Mutational analysis of an antibody Fv designed against a retroviral RNase H domain

The target is the RNase H type-1 domain of the human endogenous retrovirus group K member 18 Pol protein: LENALTVFTDGSSNGKVAYTGPKERVIKTPYQSAQRAELVAVITVLQDFDQPINIISDSAYVVQATRDVETALIKYSMDDQLNQLFNLLQQTVRKRNFPFYITHIRAHTNLPGPLTKANEQADLLVSSAFI

The starting Fv has a heavy chain (HC) and a light chain (LC), each numbered sequentially: VH: QVQLQQSGPRLVRPSQTLSLTCAISGDPDDIIYHPWSWIRQSPSRGLEWLGRTIYYGIPYNDYAVSVKSRITVNPDTSRNQFTLQLNSVTPEDTALYYCARIHRNSDYFDIWGQGTLVTVSS VL: QSALTQPASVSGSPGQSITISCTGTSSDVGYRNYVSWYQQHPDKAPKVLLYEVSKRASGVSSRFSGSKSGNTASLTISGLQAEDQADYHCSSLNSALLYVFGGGTKLTVL

The two are predicted to dock like this:
């Protein structure tokens, strides 16, 4: 997005994550999984910035989940912590008043194609919701 | 406009549990969309942060080291409120107790309850 | 007893500038830029003045400014006015992401 802030998420070990860009912030998370920690980081950025933003993550899974979450079906009888995180991500995206763009950079070298990632992400969300 | 309303008993006997409630009016999703804290104030110790609850799909709580063994903060998303329980109180727990909202991206306390003076005495 | 050290009291005359210090350690005030300042009038809850060391909260006069050097944060009030008479508290997140407060400073305007 032009004229939007760019924010980088960084999922580290030991239940802490960070983001950098216009400001830096370190956040505690209850999750030790790298995927769940990165989800918390992305959710936090979406909540922290009430304006247009671009989010850059090193997790292709989290990027694709975030792109597809607004319209995804999430099973209501979920007991999995991951599914609770997806519900929070969906609520967060739906509550936003401003657009966002999210993309993947592995070691700052690659950006995957958005259309292919959108299709893969829809399949991943459905699979997670039914487990 | 978000407002915090505190309730709970104002006199507690030593060794019992202090229990306070903070009700949030305004946006019905505020309890999950912001971090929330309890803070107390006494003449001898000034302001003292007690704990924080954050919703990350499940509640995630952190407590001040000085009270960690005795404190519980419980969010209730269905009633848009959160509670403080402080076990095994002594007269040193006598204080003015505040609930507060944490500004989500700047980590300061932006909205405070009216305060509840709790006396711990026989 | 408080984790952050503030002077117990300061005083000034109308129109003067005063500075209130807040000293901690490399694990709190010196850790990152998480310092906030609160004003508290008698019988009222604290109200934020500054956050992230030097950023003013909405509606806060430009007479209030903040800075930090090493492990010491400072609140400066310029053009002192009678209504500035209050208690002032500093706070910070520490490296464990827990909050700590200063002991508070009573400002008297003479």
């Amino acid at each position: 997005l032009e004229n939007a802030l760019t924010v980088f998420t960084d999922g580290s070990s030991n239940g802490k994550v960070a983001y950098t860009g216009p400001k830096e912030r370190v956040i505690k998370t209850p999750y030790q999984s790298a995927q769940r920690a990165e989800l918390v980081a992305v959710i936090t950025v979406l909540q922290d910035f009430d304006q247009p933003i671009n989010i850059i993550s090193d997790s292709a899974y989290v990027v694709q989940a975030t792109r597809d979450v607004e319209t995804a079906l999430i099973k209501y009888s979920m007991d999995d912590q991951l599914n609770q995180l997806f519900n929070l991500l969906q609520q967060t995206v739906r509550k936003r008043n401003f657009p966002f763009y999210i993309t993947h950079i592995r070691a700052h070298t690659n950006l995957p194609g958005p259309l292919t990632k959108a299709n893969e992400q829809a399949d991943l969300l459905v699979s997670s919701a039914f487990i | 406009q978000v407002q915090l309303q505190q309730s709970g008993p104002r006199l507690v006997r030593p060794s019992q549990t202090l229990s306070l409630t903070c009700a949030i009016s305004g946006d019905p999703d505020d309890i999950i969309y912001h971090p929330w804290s309890w803070i107390r104030q006494s003449p001898s110790r000034g302001l003292e942060w007690l704990g924080r609850t954050i919703y990350y799909g499940i509640p995630y709580n952190d407590y001040a080291v000085s009270v960690k063994s005795r404190i519980t903060v419980n969010p209730d998303t269905s009633r848009n409120q959160f509670t403080l329980q402080l076990n095994s109180v002594t007269p040193e727990d006598t204080a003015l107790y505040y609930c507060a909202r944490i500004h989500r991206n700047s980590d300061y306390f932006d909205i405070w309850g009216q305060g509840t003076l709790v006396t711990v005495s026989s | 007893q408080s984790a952050l050290t503030q002077p117990a009291s300061v005083s000034g005359s109308p129109g003067q500038s005063i500075t209130i210090s807040c000293t901690g350690t490399s694990s709190d005030v010196g850790y990152r830029n998480y310092v906030s300042w609160y004003q508290q009038h008698p019988d009222k809850a604290p109200k934020v003045l500054l956050y992230e060391v030097s950023k003013r909260a909405s509606g806060v006069s430009s007479r209030f400014s903040g800075s930090k050097s090493g492990n010491t944060a400072s609140l400066t009030i310029s053009g002192l006015q009678a209504e500035d008479q209050a208690d002032y508290h500093c706070s910070s997140l520490n490296s464990a992401l827990l909050y700590v407060f200063g002991g508070g400073t009573k400002l008297t305007v003479l």

All structures and effects on binding described here are computed predictions, plausible but never measured.

The first mutant carries HC R104P in CDR-H3. HC Arg104 forms a salt bridge with target Asp48 and hydrogen bonds with target Gln47 and, through its backbone, target Arg25. One would expect this mutant to bind far more weakly than the parent sequence, meaning the best design so far. It cannot be placed reliably on the target, probably because proline lacks the charge, reach and hydrogen-bond donors of arginine.

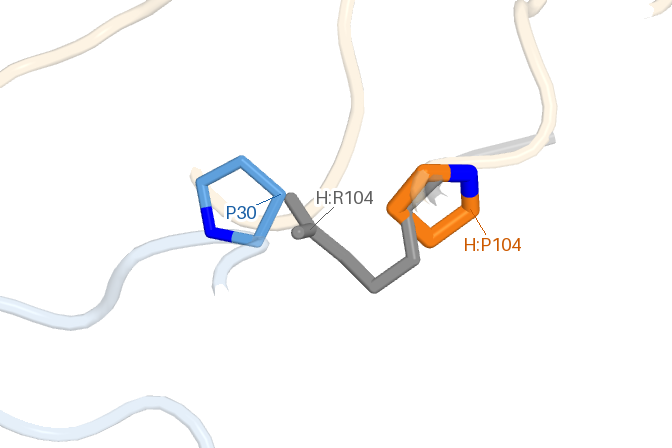
HC R104P near target Pro30, with the old binder laid onto the new pose (old side chain gray, new orange, target blue). These views use one predicted model apiece and draw its polar contacts as dashes; the text follows the consensus of the predictions, so the two can differ.

The next mutant combines HC I58S, Y60D and N105R. HC Ile58 grazes target Tyr31 and Gln81, HC Tyr60 lies across target Lys28, Thr29 and Pro30, and HC Asn105 hydrogen-bonds to target Lys23 and Asp48. Under these mutations, predicted binding is worse. HC Ser58 contributes little, HC Asp60 trades some packing for a salt bridge with target Lys28, and HC Arg105 brings a positive charge beside target Lys23. That repulsion is a plausible cause, although it is not isolated.

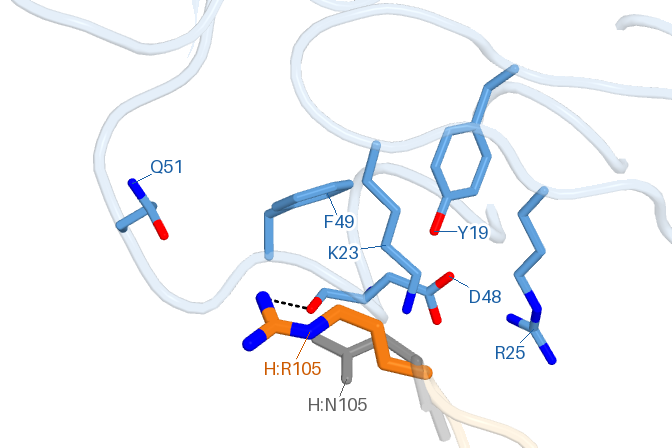
HC N105R with target Lys23, Arg25 and Asp48.

HC Y60D, R104P and N105K together alter the ring over target Pro30 and the residues that hold target Lys23, Gln47 and Asp48. In this mutant, the modelled association is far weaker than in the parent sequence. No dependable binding mode emerges, and the proline, damaging on its own, is probably sufficient to explain this.

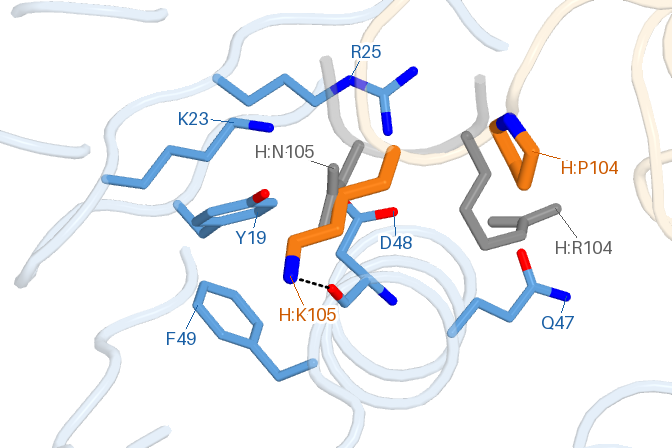
HC N105K and R104P with target Lys23, Arg25, Gln47 and Asp48.

HC Y56L and Y60F replace tyrosines in CDR-H2. Both rest on target Thr29 and Pro30, with HC Tyr56 also reaching target Val40 and HC Tyr60 target Lys28. The mutant is predicted to be a better binder, and it becomes the parent sequence. HC Leu56 retains target Pro30, Val40 and a backbone hydrogen bond to target Tyr31, while HC Phe60 packs as the tyrosine did. Elsewhere, HC Asp29 pairs with target Lys95, and HC Arg52 no longer lies near the like-charged target Lys28. This largely apolar patch may prefer side chains without hydroxyls, but neither mutation can be credited alone.

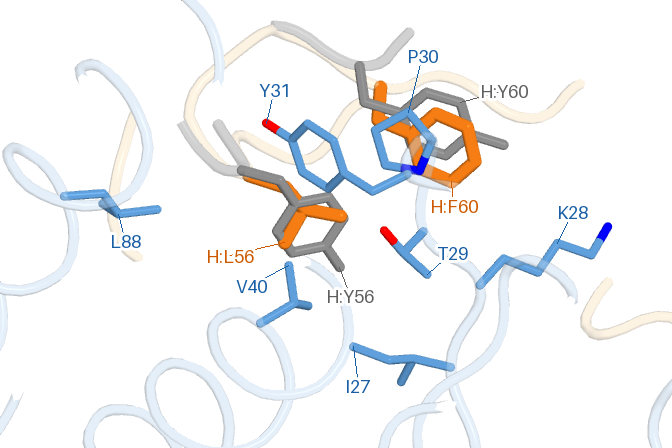
HC Y56L and Y60F with target Lys28, Thr29, Pro30 and Val40.

HC L56Y, F60D and N105R change both new residues on target Pro30, along with the asparagine at target Lys23 and Asp48. One would expect weaker binding than from the parent sequence. HC Tyr56 adds contact with target Ile27 and Thr29, and HC Asp60 pairs with target Lys28, but HC Arg105 again approaches target Lys23. Repulsion there, and the reversal of the preceding gain, may both contribute.

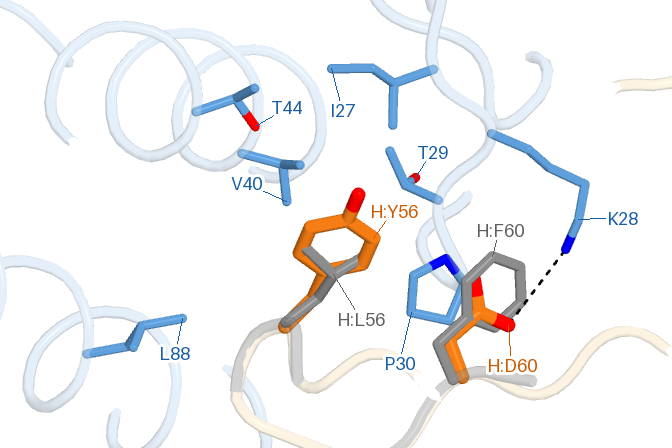
HC L56Y and F60D with target Ile27, Lys28, Pro30 and Val40.

HC I58F enlarges a CDR-H2 residue that now sits against target Pro30. With this mutation, computed binding is worse. The ring also reaches target Tyr31, but HC Leu56 loses target Val40 and LC Ala96 loses its backbone hydrogen bond to target Lys28. The extra bulk may displace neighbouring contacts.

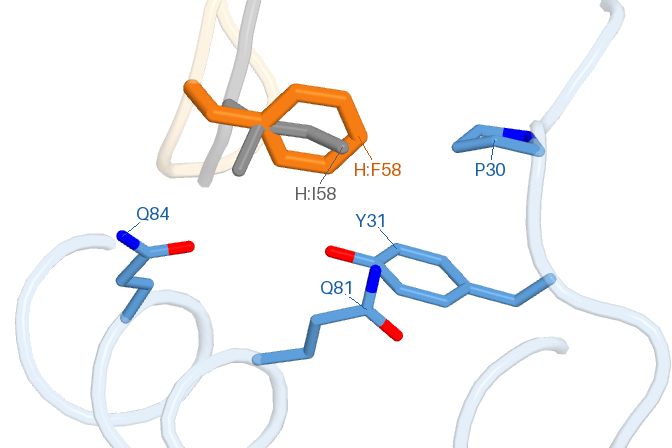
HC I58F with target Pro30, Tyr31, Gln81 and Gln84.

HC N105P removes the CDR-H3 side chain that hydrogen-bonds to the backbone of target Asp48. In this mutant, the predicted interaction is slightly stronger than in the parent sequence, and the proline is carried forward. It nestles against target Lys23 and Asp48 and takes over the backbone hydrogen bond to target Arg25 from HC Arg104. The asparagine amide thus seems dispensable, and loop shape may matter more.

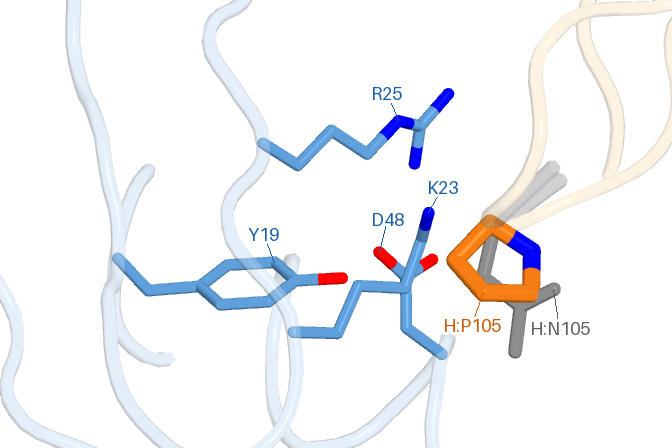
HC N105P with target Tyr19, Lys23, Arg25 and Asp48.

HC R104D and LC R32M remove arginines that form salt bridges with target Asp48 and Glu24, respectively. The mutant is predicted to be a far poorer binder than the parent sequence. Its position on the target is uncertain. An aspartate facing target Asp48 should be repelled, although a cost from the LC mutation cannot be excluded.

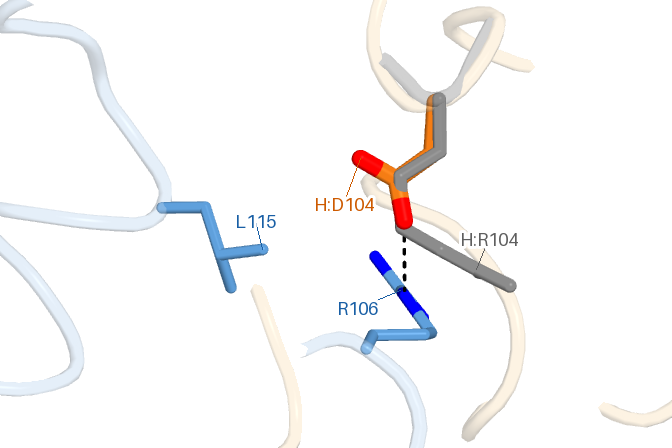
HC R104D with target Arg106 and Leu115, the old binder laid onto the new pose.

HC Y33F, P105G and D107E are made together. HC Tyr33, in CDR-H1, contacts target Gln47 and Lys95, HC Pro105 touches target Lys23 and Asp48, and HC Asp107 pairs with target Arg25. One would expect this mutant to bind slightly more tightly, and all three mutations enter the parent sequence. HC Phe33 lies against target Gln91 and Lys95, HC Gly105 makes a backbone hydrogen bond to target Lys23, and HC Glu107 preserves the salt bridge. LC Tyr34 and LC Ala96 gain hydrogen bonds to target Glu24 and Lys28, suggesting a subtly better fit that cannot be assigned to one mutation.

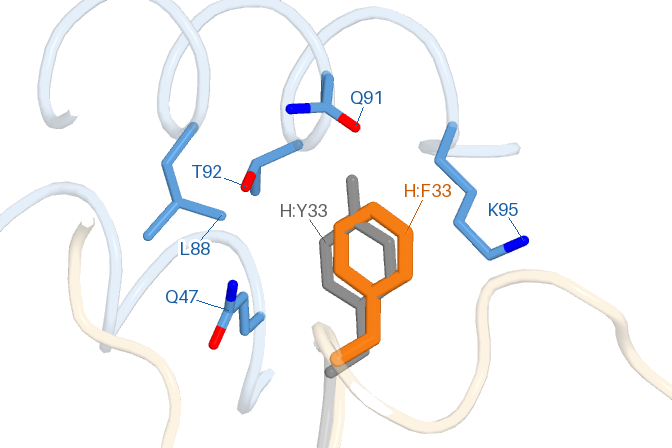
HC Y33F with target Gln47, Gln91, Thr92 and Lys95.

HC F60D and I102V replace the ring covering target Lys28 to Pro30 and shorten a CDR-H3 residue with no persistent target contact. Under these mutations, predicted binding is essentially unaffected, and the parent sequence is retained. HC Asp60 still touches target Pro30 and pairs with target Lys28, while HC Val102 remains uninvolved. The salt bridge may offset the lost packing, which suggests that the earlier losses involving HC Asp60 arose mainly from its companion mutations.

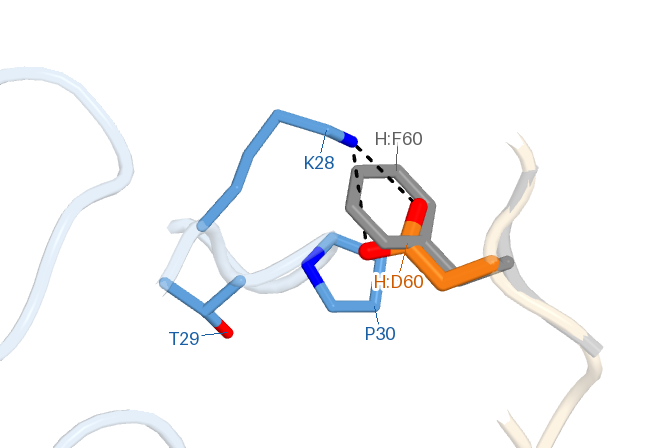
HC F60D with target Lys28, Thr29 and Pro30.

HC Y55T shortens the CDR-H2 residue that leans on target Leu88. In this mutant, the modelled interaction is weaker than in the parent sequence. Threonine scarcely reaches the leucine, and new contacts made by neighbouring residues apparently do not compensate. A short, branched side chain seems ill suited to spanning the gap to this target helix.

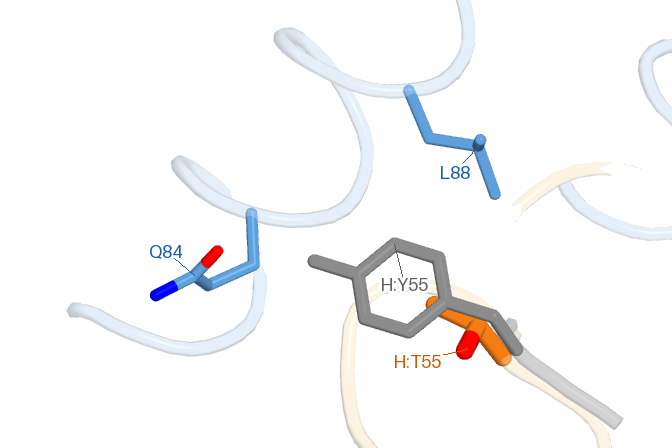
HC Y55T with target Gln84 and Leu88.

HC R104E reverses the charge of the residue lying against target Gln47 and Asp48. The prediction is a far poorer binder than the parent sequence. No trustworthy complex is obtained. Since the mutation stands alone, it points to a need for arginine here, and repulsion from target Asp48 probably adds to the loss.

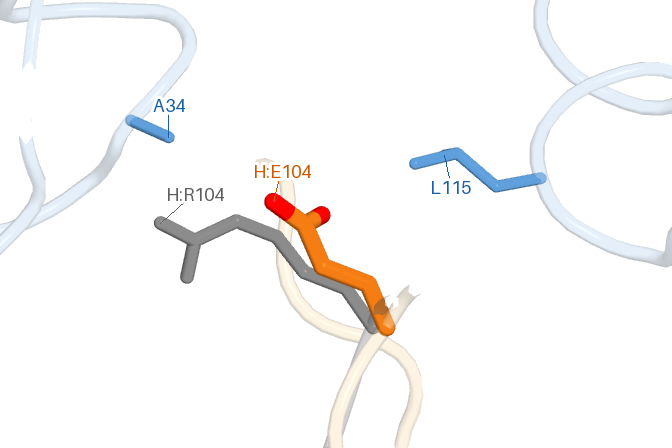
HC R104E with target Ala34 and Leu115, the old binder laid onto the new pose.

HC G57L adds a side chain where CDR-H2 passes lightly over target Tyr31, Gln84, Leu85 and Leu88. One would expect this mutant to bind far more weakly than the parent sequence. Its contacts cannot be assigned with confidence. There may be no room for leucine, or the turn may need a backbone conformation that glycine adopts most easily.

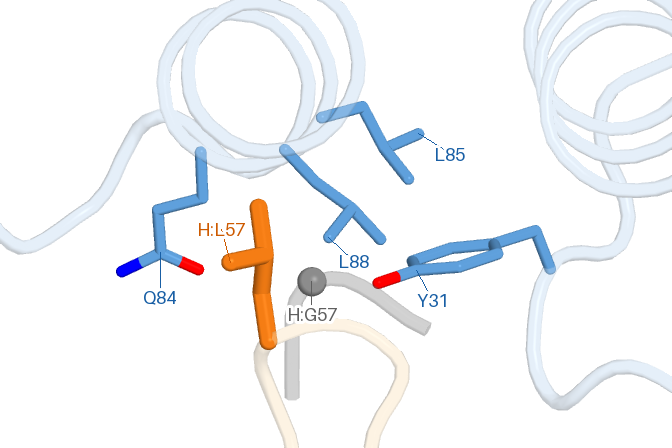
HC G57L with target Tyr31, Gln84, Leu85 and Leu88.

HC Y55R exchanges the ring on target Leu88 for a long, charged side chain. With this mutation, computed binding is about the same, and the tyrosine stays. HC Arg55 only brushes target Gln84 and Leu88, while HC Asp29 gains a salt bridge with target Lys95. Length may help, but the contacts do not clearly explain why arginine is tolerated and threonine is not.

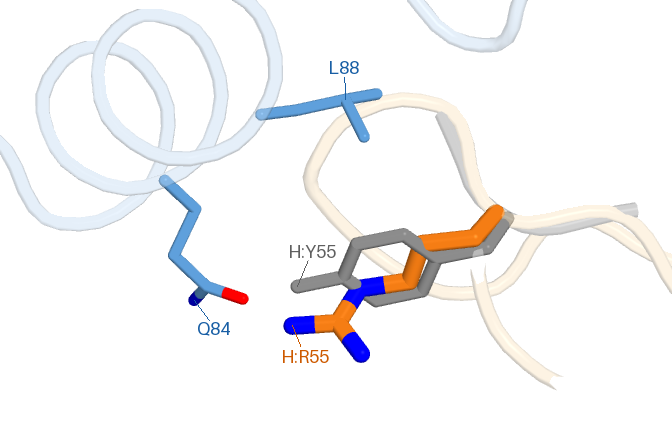
HC Y55R with target Gln84 and Leu88.

HC D27Q and R104E remove a CDR-H1 salt bridge with target Lys95 and the arginine at target Gln47 and Asp48. In this mutant, the predicted association is far weaker than in the parent sequence. The Fv finds no well-defined position. HC R104E does as much alone, so the effect of HC D27Q remains unknown.

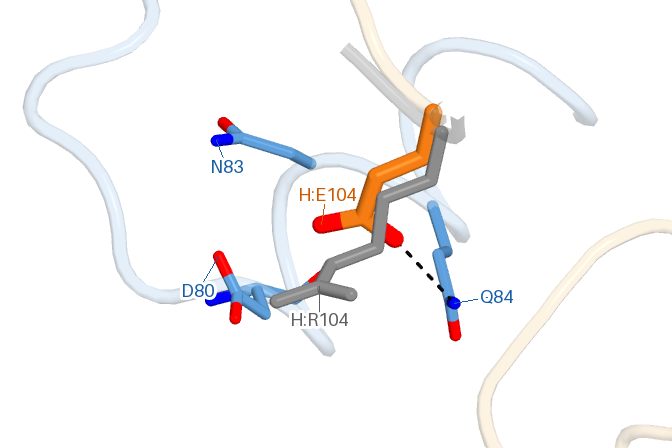
HC R104E with target Asp80, Asn83 and Gln84, the old binder laid onto the new pose.

HC Y55W, L56Y and G105P enlarge the residues that meet target Leu88, target Pro30 and Val40, and target Lys23, respectively. The mutant is expected to be on par with the parent sequence and is not adopted. HC Trp55 keeps target Leu88, HC Tyr56 adds target Ile27, and HC Pro105 rests on target Arg25 and Asp48. The added packing may be offset as LC Lys55 nears target Lys23 and LC Tyr34 loses its hydrogen bond to target Glu24.

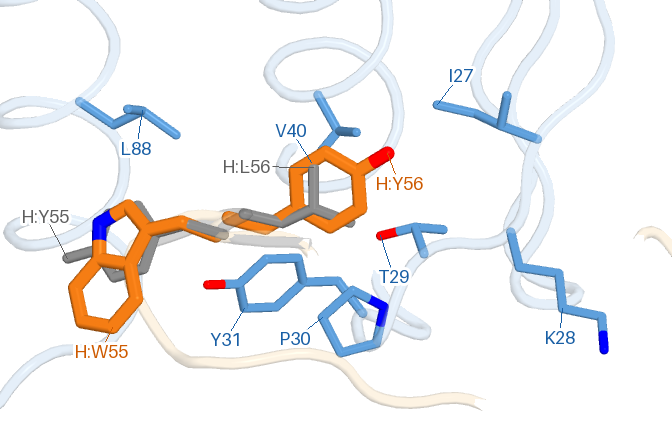
HC L56Y and Y55W with target Ile27, Pro30, Val40 and Leu88.

HC L56Y and LC L97N replace leucines, the former on target Pro30 and Val40 and the latter, in CDR-L3, on target Val26, Ile27 and Lys28. Under these mutations, predicted binding is worse. HC Tyr56 keeps the existing contacts and adds target Thr29, whereas LC Asn97 retains only target Lys28. Lost hydrophobic packing along this target strand is the likelier cause, although the tyrosine may contribute.

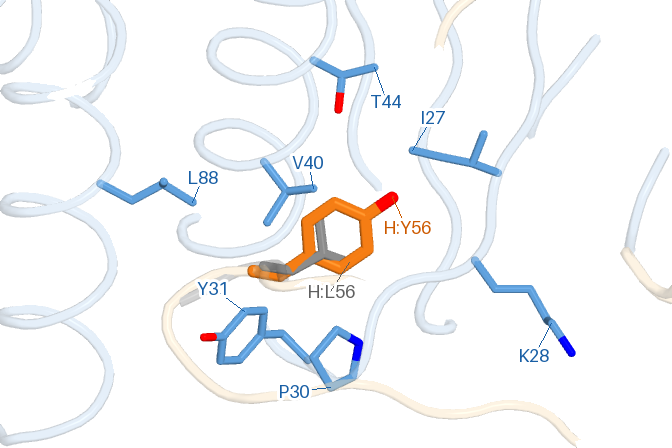
HC L56Y with target Ile27, Pro30, Tyr31 and Val40.

HC R104N and E107Q neutralise the arginine at target Gln47 and Asp48 and the glutamate paired with target Arg25. This mutant is predicted to be a far poorer binder than the parent sequence. No reliable arrangement is found, suggesting that neutral amides cannot replace the complementary charges of CDR-H3, although the two effects are not separated.

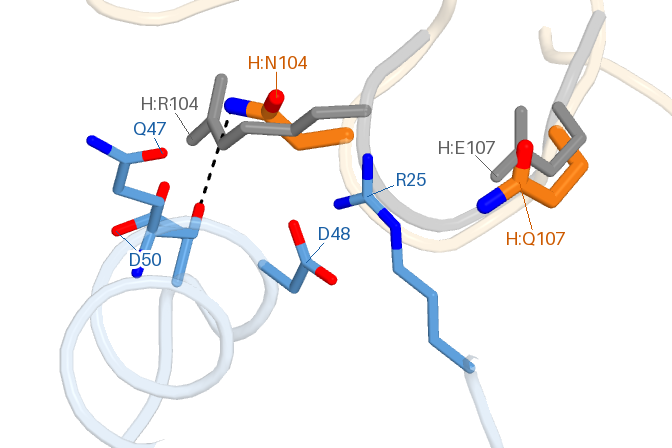
HC R104N and E107Q with target Arg25, Gln47, Asp48 and Asp50.

The best design overall carries HC Y33F, Y56L, Y60F, N105G and D107E, with the LC unchanged. It has a confidently modelled interface and is predicted to bind far better than the starting Fv: VH: QVQLQQSGPRLVRPSQTLSLTCAISGDPDDIIFHPWSWIRQSPSRGLEWLGRTIYLGIPFNDYAVSVKSRITVNPDTSRNQFTLQLNSVTPEDTALYYCARIHRGSEYFDIWGQGTLVTVSS VL: QSALTQPASVSGSPGQSITISCTGTSSDVGYRNYVSWYQQHPDKAPKVLLYEVSKRASGVSSRFSGSKSGNTASLTISGLQAEDQADYHCSSLNSALLYVFGGGTKLTVL

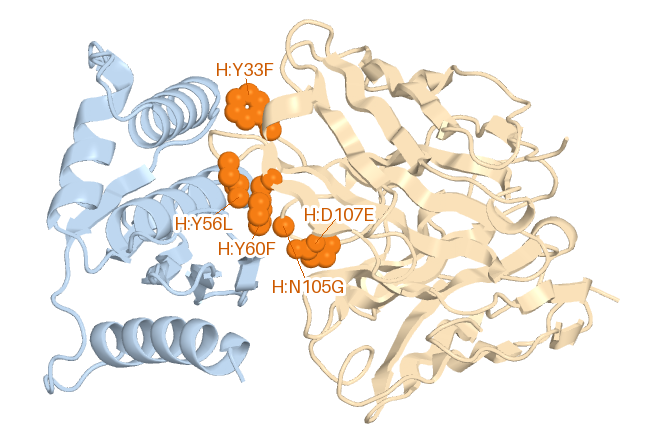
The final complex, with the target pale blue, the binder pale orange and side chains that differ from the start as orange spheres.

The predictions favour, above all, arginine at HC 104 against target Gln47 and Asp48, since every mutant lacking it fares far worse. Beside it they favour a compact residue, glycine or proline, at HC 105, and the better designs all keep an acid at HC 107 opposite target Arg25. A positive charge at HC 105, next to target Lys23, appears best avoided, although it is tested only in combination.

In CDR-H2, the predictions favour a large side chain at HC 55 near target Leu88, glycine at HC 57, and the pairing of HC Leu56 with HC Phe60 around target Pro30. Aspartate appears tolerated at HC 60, where it can pair with target Lys28, whereas threonine at HC 55 and added bulk at HC 57 or 58 are disfavoured. A hydrophobic LC Leu97 seems to suit the strand from target Val26 to Lys28, and HC Phe33 lies against target Gln91 and Lys95. Salt bridges from HC Asp27, HC Asp62 and LC Glu52 to target Lys95, Lys28 and Lys23, respectively, round out the modelled interface, although their individual contributions are untested.